# Mutating a minibinder against ribosomal RNA small subunit methyltransferase G

The target is ribosomal RNA small subunit methyltransferase G from Alphaproteobacteria.

Target sequence: MISEADVKRILLQKFKFDALQIKKLDNYVKNLLNFNKKHNLIAKSTEKLVWDRHILDSAQLIKFIDLKNCTGIADLGSGGGLPGIILALFYQNYNFHVKLYEKSPLKSTFLLNISKQLGLNCKIICGDVNYQKIDSNHVVSRAFRKLPQILDISRENCVRKHKIIVMKGKNAQEEINNTSQMKNYEYRLENSITENSSKIIIMEKRKIL

Starting binder: KKRRRRREDEEEDEEEDEDEDDEGDEDDDEEELALILQLLLKAFKNGDNKDEVLKFLIQIFKFFLEELRRRR

In silico complex, binder last:
């Protein structure tokens, strides 16, 4: 497990966060942990590992954002804002929005509140994502839904060509194998840089004419 | 663990979707609403775009109206 100090060093040196962004992450972590005392934004067992298990875990997705062509990032089932707030903070000076989709009114209100405290350039969409249009060309999720449901959202709710980046546990390949819709997608698996059993599925719809 | 299912079959399932105790559901809703209103007030005071907070409040009201319709 990577210490808070080592995570901050990695964020600064490898991912190119600046000192102000690290200070904003400190503020986010304090608010997250305080809210988590009574409301389950993250698992209690991970609170002492929050910088590794949640902050760095979210920030690693920066590697998979095609920044040259990015017009927006949608975080599905954002929860406490992981990965969405981390991405919004990193990209706050870019000319696109990170949109956080969260069904829970309480969690969505937490997200609104923290985004205003941190001065983030993001939008919070409260409600069932199945009733939303998604106009982002990057779609990310962590601990949201199984692949069939995510791919249904991709087909029915996304209005433009998009890359999908899904954080999964150790059974990612098994879930892919059991999801017939994946035949319509090109994909690769990447190992998470945090927990060894975790995988990241990166996929795009095949160009079939 | 006993689970209560809503008619719409909650689609965000399995992200630690722990059902509350049956007796606690409505008390938890009251506490949750109070906290939501407290956080919205804080966001309103801190935000420089008060229209965004007001639009968000409308989203919250729509959510609770839909919950009432689905129950009755």
């Amino acid at each position: 497990m990577i210490s808070e100090a080592d995570v901050k060093r990695i964020l600064l040196q490898k991912f190119k966060f600046d000192a102000l962004q690290i200070k904003k992450l400190d503020n986010y972590v304090k608010n997250l942990l305080n809210f988590n005392k009574k409301h389950n934004l993250i698992a209690k067992s991970t609170e002492k590992l929050v910088w590794d298990r949640h902050i760095l875990d979210s920030a690693q997705l920066i590697k998979f954002i095609d920044l040259k062509n990015c017009t927006g990032i949608a975080d599905l089932g954002s929860g406490g804002g992981l990965p969405g707030i981390i991405l919004a903070l990193f990209y706050q000076n870019y000319n696109f929005h990170v949109k956080l989709y969260e069904k829970s009114p309480l969690k969505s209100t937490f997200l609104l509140n923290i985004s205003k405290q941190l001065g983030l350039n993001c939008k919070i969409i409260c409600g069932d994502v199945n009733y939303q249009k998604i106009d982002s060309n990057h779609v990310v999720s962590r601990a949201f839904r199984k692949l069939p449901q995510i791919l249904d959202i991709s087909r029915e709710n996304c209005v433009r060509k998009h890359k999908i980046i899904v954080m999964k546990g150790k059974n990612a390949q098994e879930e892919i194998n059991n999801t017939s819709q994946m035949k319509n997608y090109e994909y690769r698996l990447e190992n998470s840089i945090t927990e060894n059993s975790s995988k990241i599925i990166i996929m795009e719809k095949r160009k079939i004419l | 663990k006993k689970r209560r299912r809503r008619r719409e079959d909650e689609e965000e399932d399995e992200e630690e979707d722990e059902d509350e105790d049956d007796e606690g559901d409505e008390d938890d809703d009251e506490e949750e609403l109070a906290l939501i209103l407290q956080l919205l007030l804080k966001a309103f005071k801190n935000g420089d775009n008060k229209d965004e907070v007001l639009k968000f409040l409308i989203q919250i009201f729509k959510f609770f109206l839909e919950e009432l319709r689905r129950r009755r």

Every structure and outcome here is computed by a model, not measured in an assay.

## F56H

The binder's F56, in helix 2, lies against the target's S108, T109, L112, I124 and C126. What does F56H do to the interaction?

Prediction: It tightens the interaction, and the mutant becomes the working design.

H56 gives up I124 and C126 but keeps the other contacts and hydrogen-bonds to S108 and T109. Histidine probably suits this spot because its ring can pair with hydroxyl groups, as phenylalanine's cannot. The binder also shifts, bringing its E52 against the target's L112 and K116, and its F64 against P105.

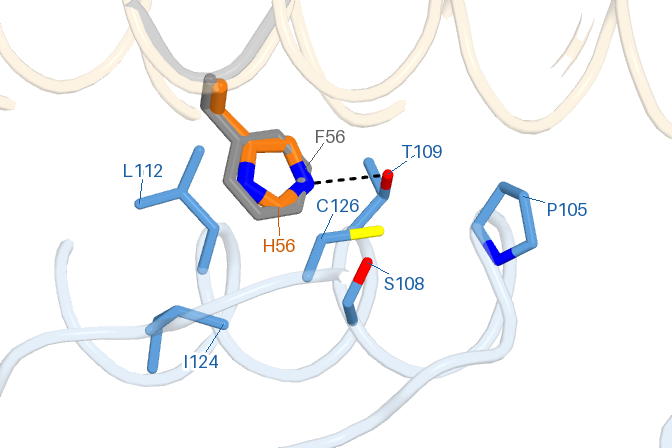
F56H beside the target's S108, T109, L112, I124 and C126, with the old side chain gray, the new one orange and target residues blue. These views use one predicted model apiece and draw its polar contacts as dashes; the text goes by what most predictions agree on, which may be fewer bonds.

## E15L/L39E/I60V

The binder's loop residue E15 hydrogen-bonds to the target's H54 and forms a salt bridge with R142. L39, in helix 1, touches the target's F35, T109 and N113, while I60, in helix 2, touches P105. Could E15L/L39E/I60V boost binding?

Prediction: No, binding likely stays level, and the working design stands.

L15 only grazes the target's A143, and V60 still reaches P105. E39 stays against F35 and T109 and hydrogen-bonds to N113. The binder's L35 trades the target's F35 and H39 for K38, and its I36 leaves T109. Gains and losses may cancel.

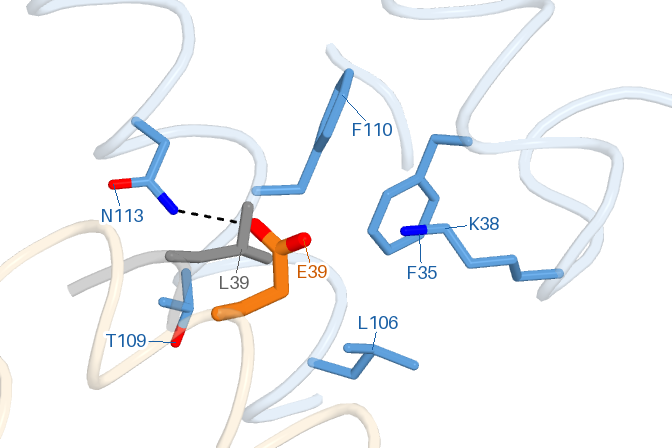
L39E near the target's F35, T109 and N113.

## D9N/L35E/A43I

The binder's loop residue D9 has no stable contact. In helix 1, L35 rests against the target's F35, H39 and L106, while A43 touches L112 and makes a backbone hydrogen bond to N113. Is binding up, down or flat after D9N/L35E/A43I?

Prediction: Up. All three mutations join the working design.

E35 leaves the target's F35 but forms a salt bridge with K38 and a hydrogen bond to H39, still touching L106. I43 loses the backbone bond and lies against L112 and N113, while N9 stays unengaged. Charge pairing at 35 and added nonpolar bulk at 43 are both plausible causes, though neither is tested alone.

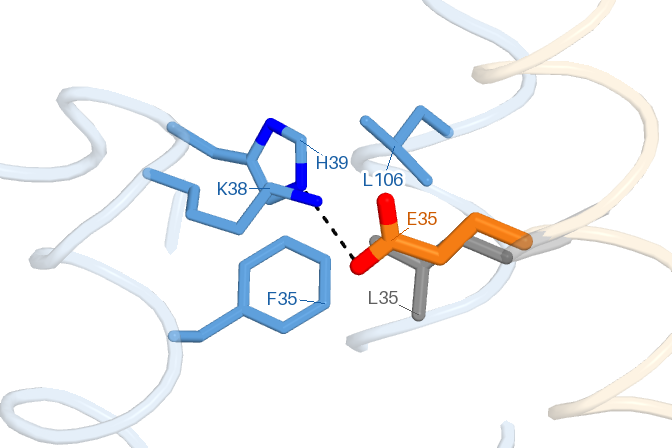
L35E among the target's F35, K38, H39 and L106.

## D21N/L39H/E52Y

The binder's D21, in the loop, has no lasting contact. L39 touches the target's F35, T109 and N113, and E52, in helix 2, forms a salt bridge with K116. Does D21N/L39H/E52Y raise binding?

Prediction: It doesn't; it lowers it sharply. The mutant is dropped.

The binder's new H39 retains only T109, and Y52 touches K116 without a charge to pair with it. N21 remains free, and the binder's Q59 gains the target's I125. Poorer packing at 39, the lost salt bridge, or both could explain the fall.

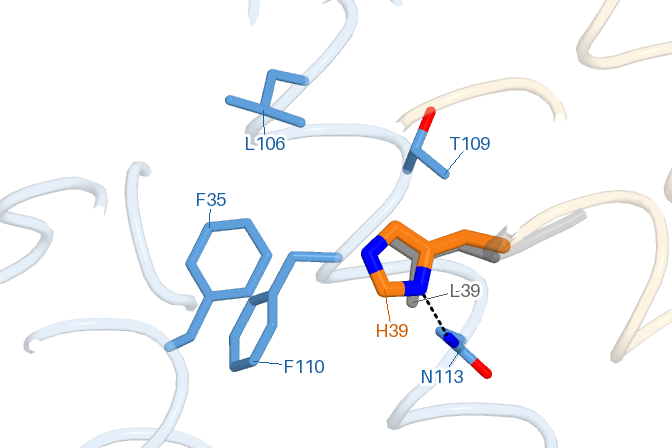
The binder's L39H near the target's F35, T109 and N113.

## D17T/D21E/F63Y

The binder's loop residues D17 and D21 have no stable partners, while F63, in helix 2, leans on the target's K103 and P105. How would you characterise binding after D17T/D21E/F63Y?

Prediction: Essentially unchanged, so the working design stays.

Y63 keeps the same neighbours, E21 just brushes K103, and T17 finds no partner. Tyrosine preserves the aromatic ring against the proline, and its hydroxyl seems to add little.

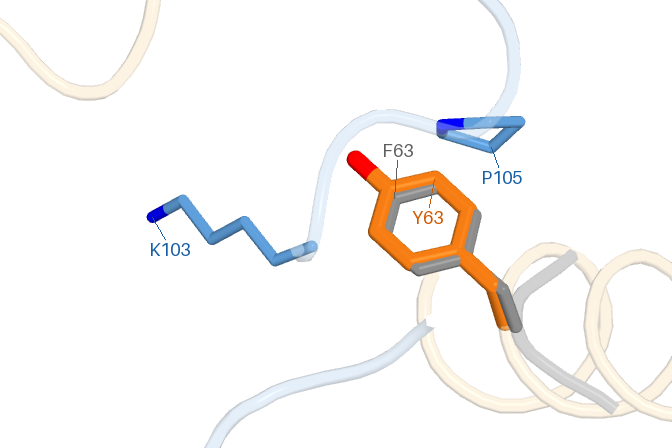
F63Y beside the target's K103 and P105.

## N9T/E32Q/F63Y

The binder's N9 is unengaged, E32 in helix 1 touches the target's L106, and F63 meets K103 and P105. How does N9T/E32Q/F63Y stack up against the working design?

Prediction: Roughly level, and it is not kept.

T9 is also unengaged, and Q32 and Y63 preserve the old contacts. A contact with leucine has no use for charge, which may be why the similarly sized glutamine serves at 32.

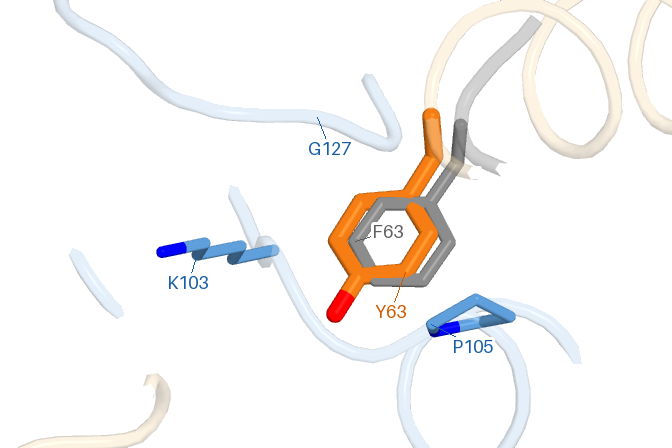
F63Y with the target's K103, P105 and G127.

## E16Y/Q59A/R72L

The binder's E16 and terminal R72 make no lasting contacts. Q59, in helix 2, touches the target's C126 and hydrogen-bonds to the backbone of strand residues I124 and C126. What does E16Y/Q59A/R72L do to the interaction?

Prediction: Nothing notable; the interaction holds, and the working design is retained.

A59 still touches C126 but loses the hydrogen bonds. Y16 settles against the target's R142, M167 and K168, while L72 stays free. Either the bonds matter little or the tyrosine makes up for them.

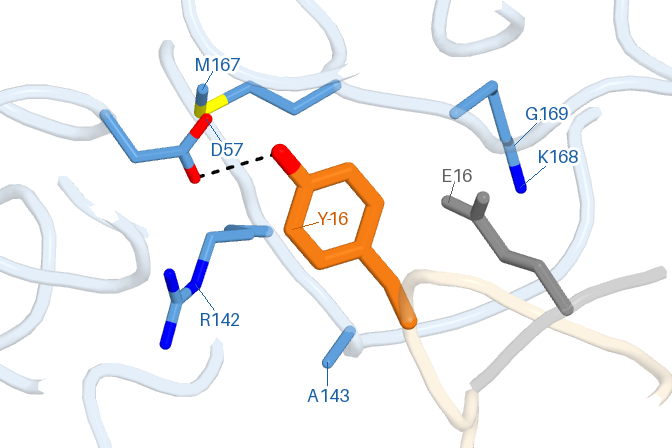
E16Y near the target's R142, M167 and K168, with the old binder overlaid on the new pose.

## F63H

The binder's F63 sits against the target's K103 and P105. Could F63H strengthen binding?

Prediction: No, binding likely stays level. F63 remains.

H63 keeps P105 and loses K103. Phenylalanine, tyrosine and histidine all offer the proline a flat ring, which may be all this position needs.

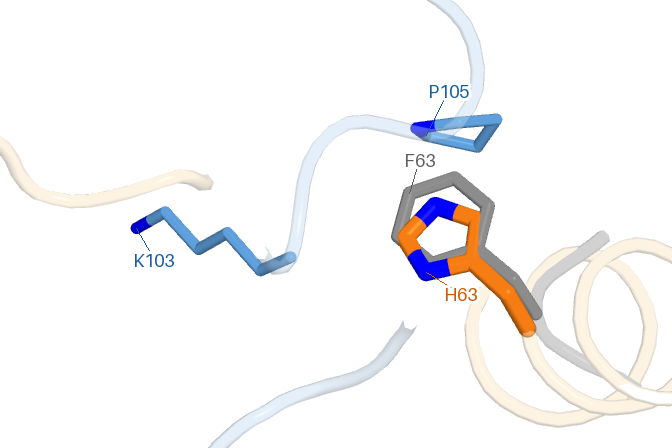
F63H beside the target's K103 and P105.

## D13F/L39N/E52F

The binder's loop residue D13 grazes the target's G169. L39 contacts the target's F35, T109 and N113, and E52 pairs with K116. Is binding up, down or flat after D13F/L39N/E52F?

Prediction: Far down, and the mutant is discarded.

The model cannot place this binder reliably, so no new contacts can be read. Like D21N/L39H/E52Y, it combines a polar residue at 39 with an uncharged ring at 52. Polar E39 is tolerated in a mutant that keeps E52, which casts suspicion on the loss of that acid without clearing N39 or F13.

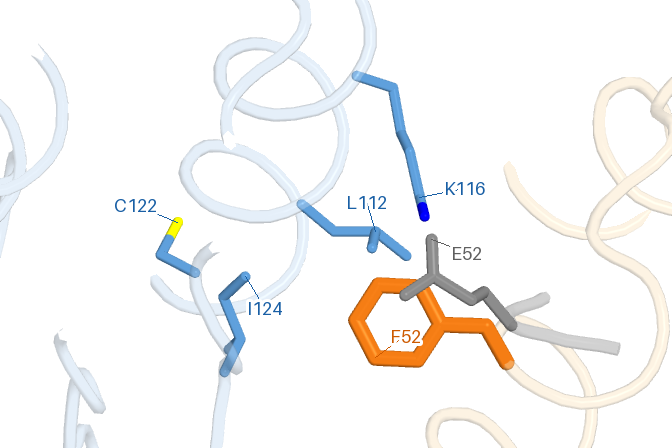
E52F with the target's L112, K116, C122 and I124.

## E8Q/E11K/E12K

The binder's E8, E11 and E12 lie in the loop without stable target contacts. Does E8Q/E11K/E12K raise binding?

Prediction: It doesn't; binding is flat, and nothing is carried forward.

The replacements find no partners either. Even reversing charge seems to matter little at these positions.

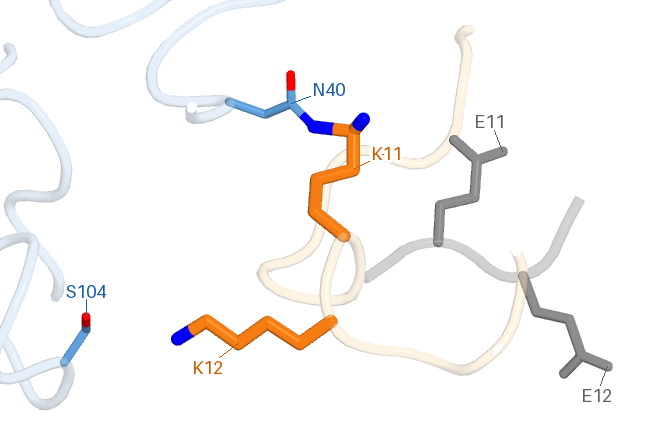
E11K and E12K with the target's N40 and S104, the old binder overlaid on the new pose.

## K1G

The binder's N-terminal K1 has no lasting hold on the target. How would you characterise binding after K1G?

Prediction: Effectively unchanged, so K1 stays.

G1 makes no steady contact, and removing an unengaged side chain probably costs the interface nothing.

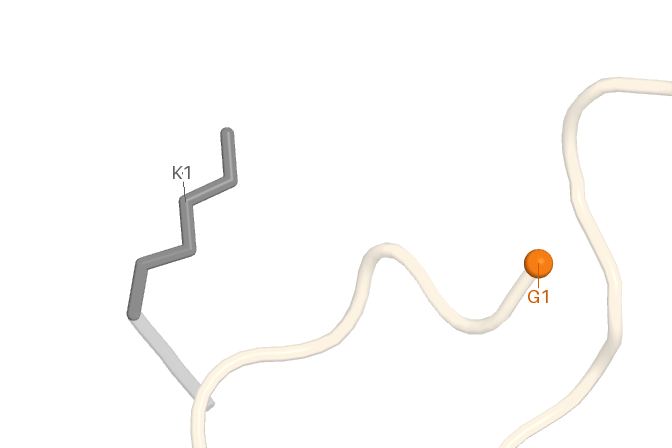
K1G, with the old binder overlaid on the new pose and no target residue close enough to draw.

## L39M/F63Y/F64Y

The binder's L39 touches the target's F35, T109 and N113. In helix 2, F63 meets K103 and P105, and F64 also meets P105. How does L39M/F63Y/F64Y stack up against the working design?

Prediction: Ahead of it. This mutant becomes the working design.

M39 keeps the target's F35 and T109 and exchanges N113 for F110, so the flexible methionine may fit better between the aromatic rings. Both tyrosines retain the old contacts, while the binder's H56 loses its hydrogen bond to S108 as the pose shifts. Earlier mutants carrying F63Y are level, making M39 or Y64 the likelier contributor, though neither is isolated.

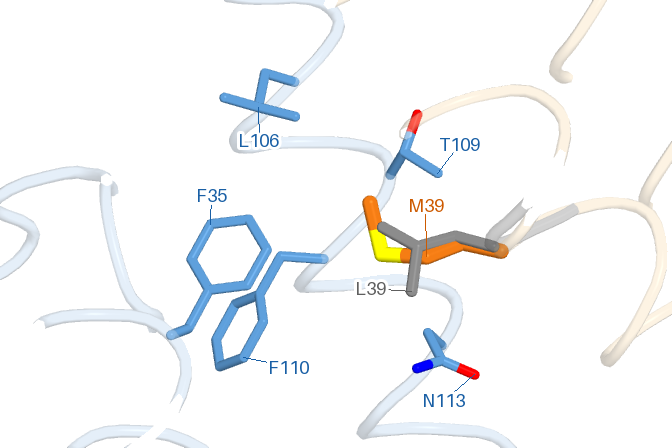
L39M among the target's F35, T109, F110 and N113.

## D21E

The binder's loop residue D21 has no stable partner. What does D21E do to the interaction?

Prediction: Nothing notable; the interaction holds, and D21 stays.

E21 carries the same charge on a longer side chain and still makes no lasting contact.

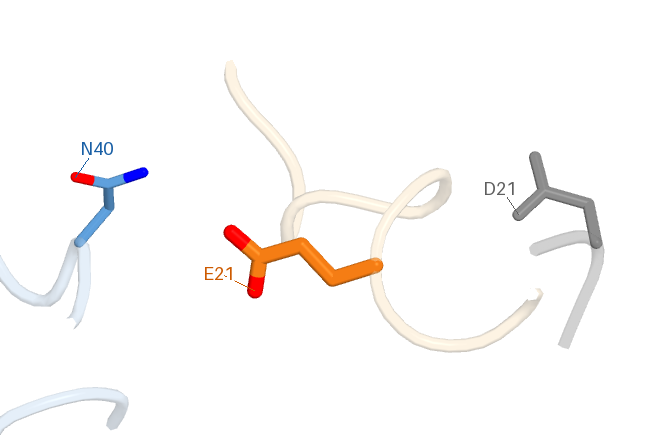
D21E with the target's N40, the old binder overlaid on the new pose.

## D21E/E30I/D51E

The binder's D21 in the loop, E30 in helix 1 and D51 in helix 2 all lack steady target contacts. Could D21E/E30I/D51E boost binding?

Prediction: No, it likely stays level, and the working design stands.

None of the new residues engages the target. Sitting in a helix that contacts the target is apparently not enough to make a position matter.

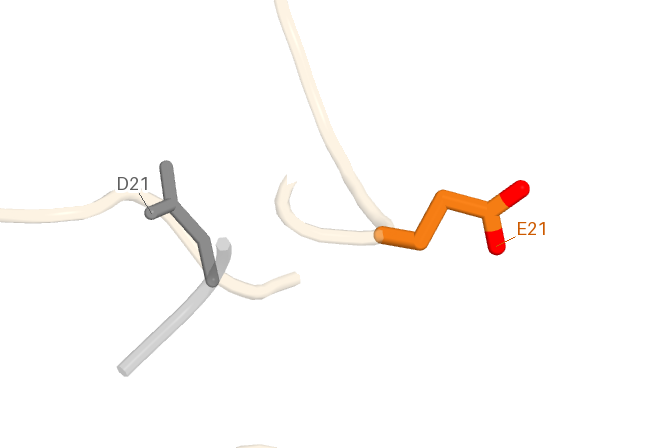
D21E, with the old binder overlaid on the new pose and no target residue near enough to show.

## E8K/E14A/E16K

In the binder's loop, E8 brushes the target's A43 and E16 is free. E14 forms a salt bridge with the target's K168 but also lies near the like-charged E175. Is binding up, down or flat after E8K/E14A/E16K?

Prediction: Flat. The mutations are not kept.

No replacement makes a stable contact. A14 removes an attraction and a repulsion together, which may balance, or the loop's hold may simply be weak.

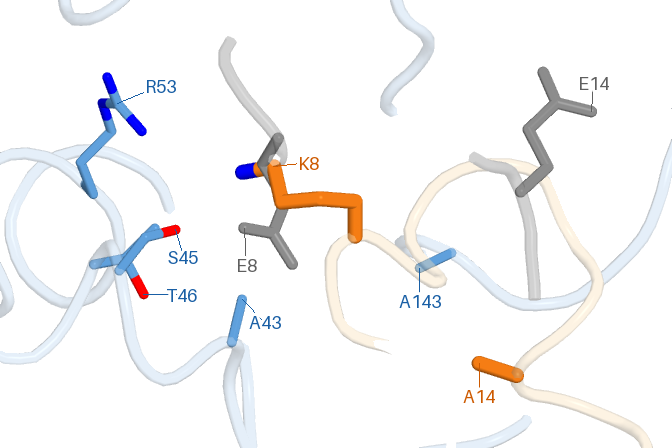
E14A and E8K with the target's A43, S45, T46, R53 and A143, the old binder overlaid on the new pose.

## D22E

The binder's loop residue D22 makes no lasting contact. Does D22E raise binding?

Prediction: It doesn't; binding is flat, and D22 remains.

E22 is equally unengaged, so the extra length appears to offer nothing.

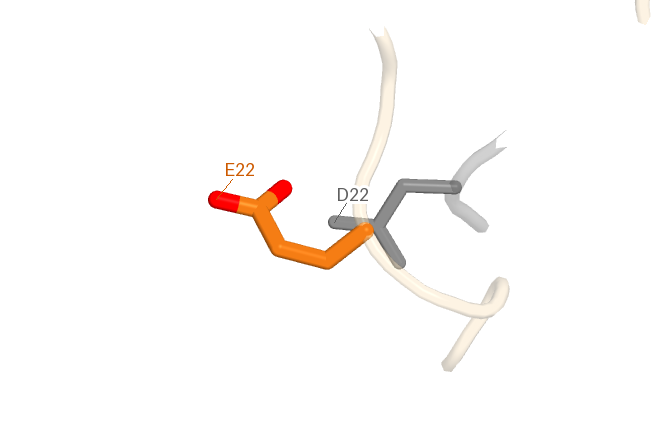
D22E, with no target residue close enough to draw.

## E15A/D19K/E20D

The binder's E15 makes a backbone-to-backbone hydrogen bond with the target's F144, while D19 and E20, further along the loop, are free. How would you characterise binding after E15A/D19K/E20D?

Prediction: About unchanged, so the working design is retained.

None of the new residues holds the target. Alanine could make the same backbone bond, so its loss probably reflects a moving loop that contributes little.

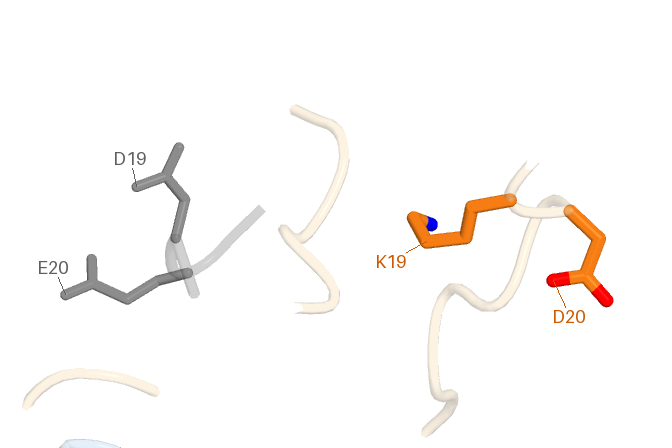
E20D and D19K, with the old binder overlaid on the new pose and no target residue within drawing range.

## What the target wants

The best design carries D9N/L35E/L39M/A43I/F56H/F63Y/F64Y. It has a confidently modelled interface and is predicted to bind far better than the starting binder.

Final binder: KKRRRRRENEEEDEEEDEDEDDEGDEDDDEEELAEILQMLLKIFKNGDNKDEVLKHLIQIFKYYLEELRRRR

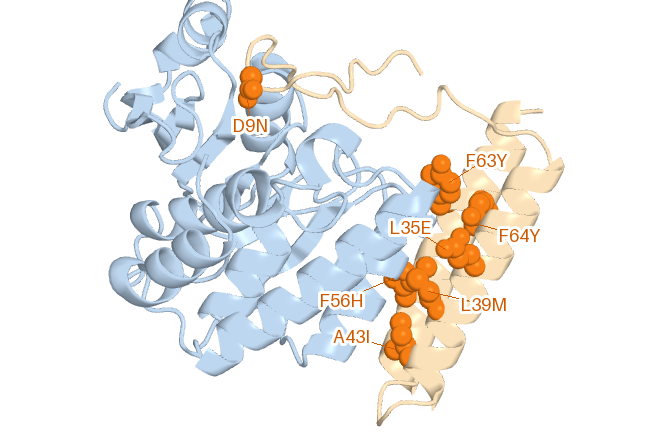
The final complex, with the target pale blue, the binder pale orange and side chains that differ from the start as orange spheres.

The predictions favor a binder whose two helices cover the target's helical surface from P105 to K116, with nonpolar packing and well-placed polar partners. In helix 1, they favor an acid at 35 facing the target's K38 and H39, methionine at 39 against its F35 and F110, and isoleucine at 43 against L112, though each arrives alongside other mutations. The binder's I36 and L40 complete the packing around T109 but are untested.

In helix 2, histidine at 56, hydrogen-bonding to the target's T109, is the only predicted gain traced to a single mutation. The predictions also favor keeping E52 opposite K116, and accept rings at 63 and 64 and isoleucine or valine at 60 around P105. The binder's long N-terminal loop tolerates many changes and seems to carry little of the interface. The combination to avoid is an aromatic residue at 52 with histidine or asparagine at 39, which both large predicted losses share.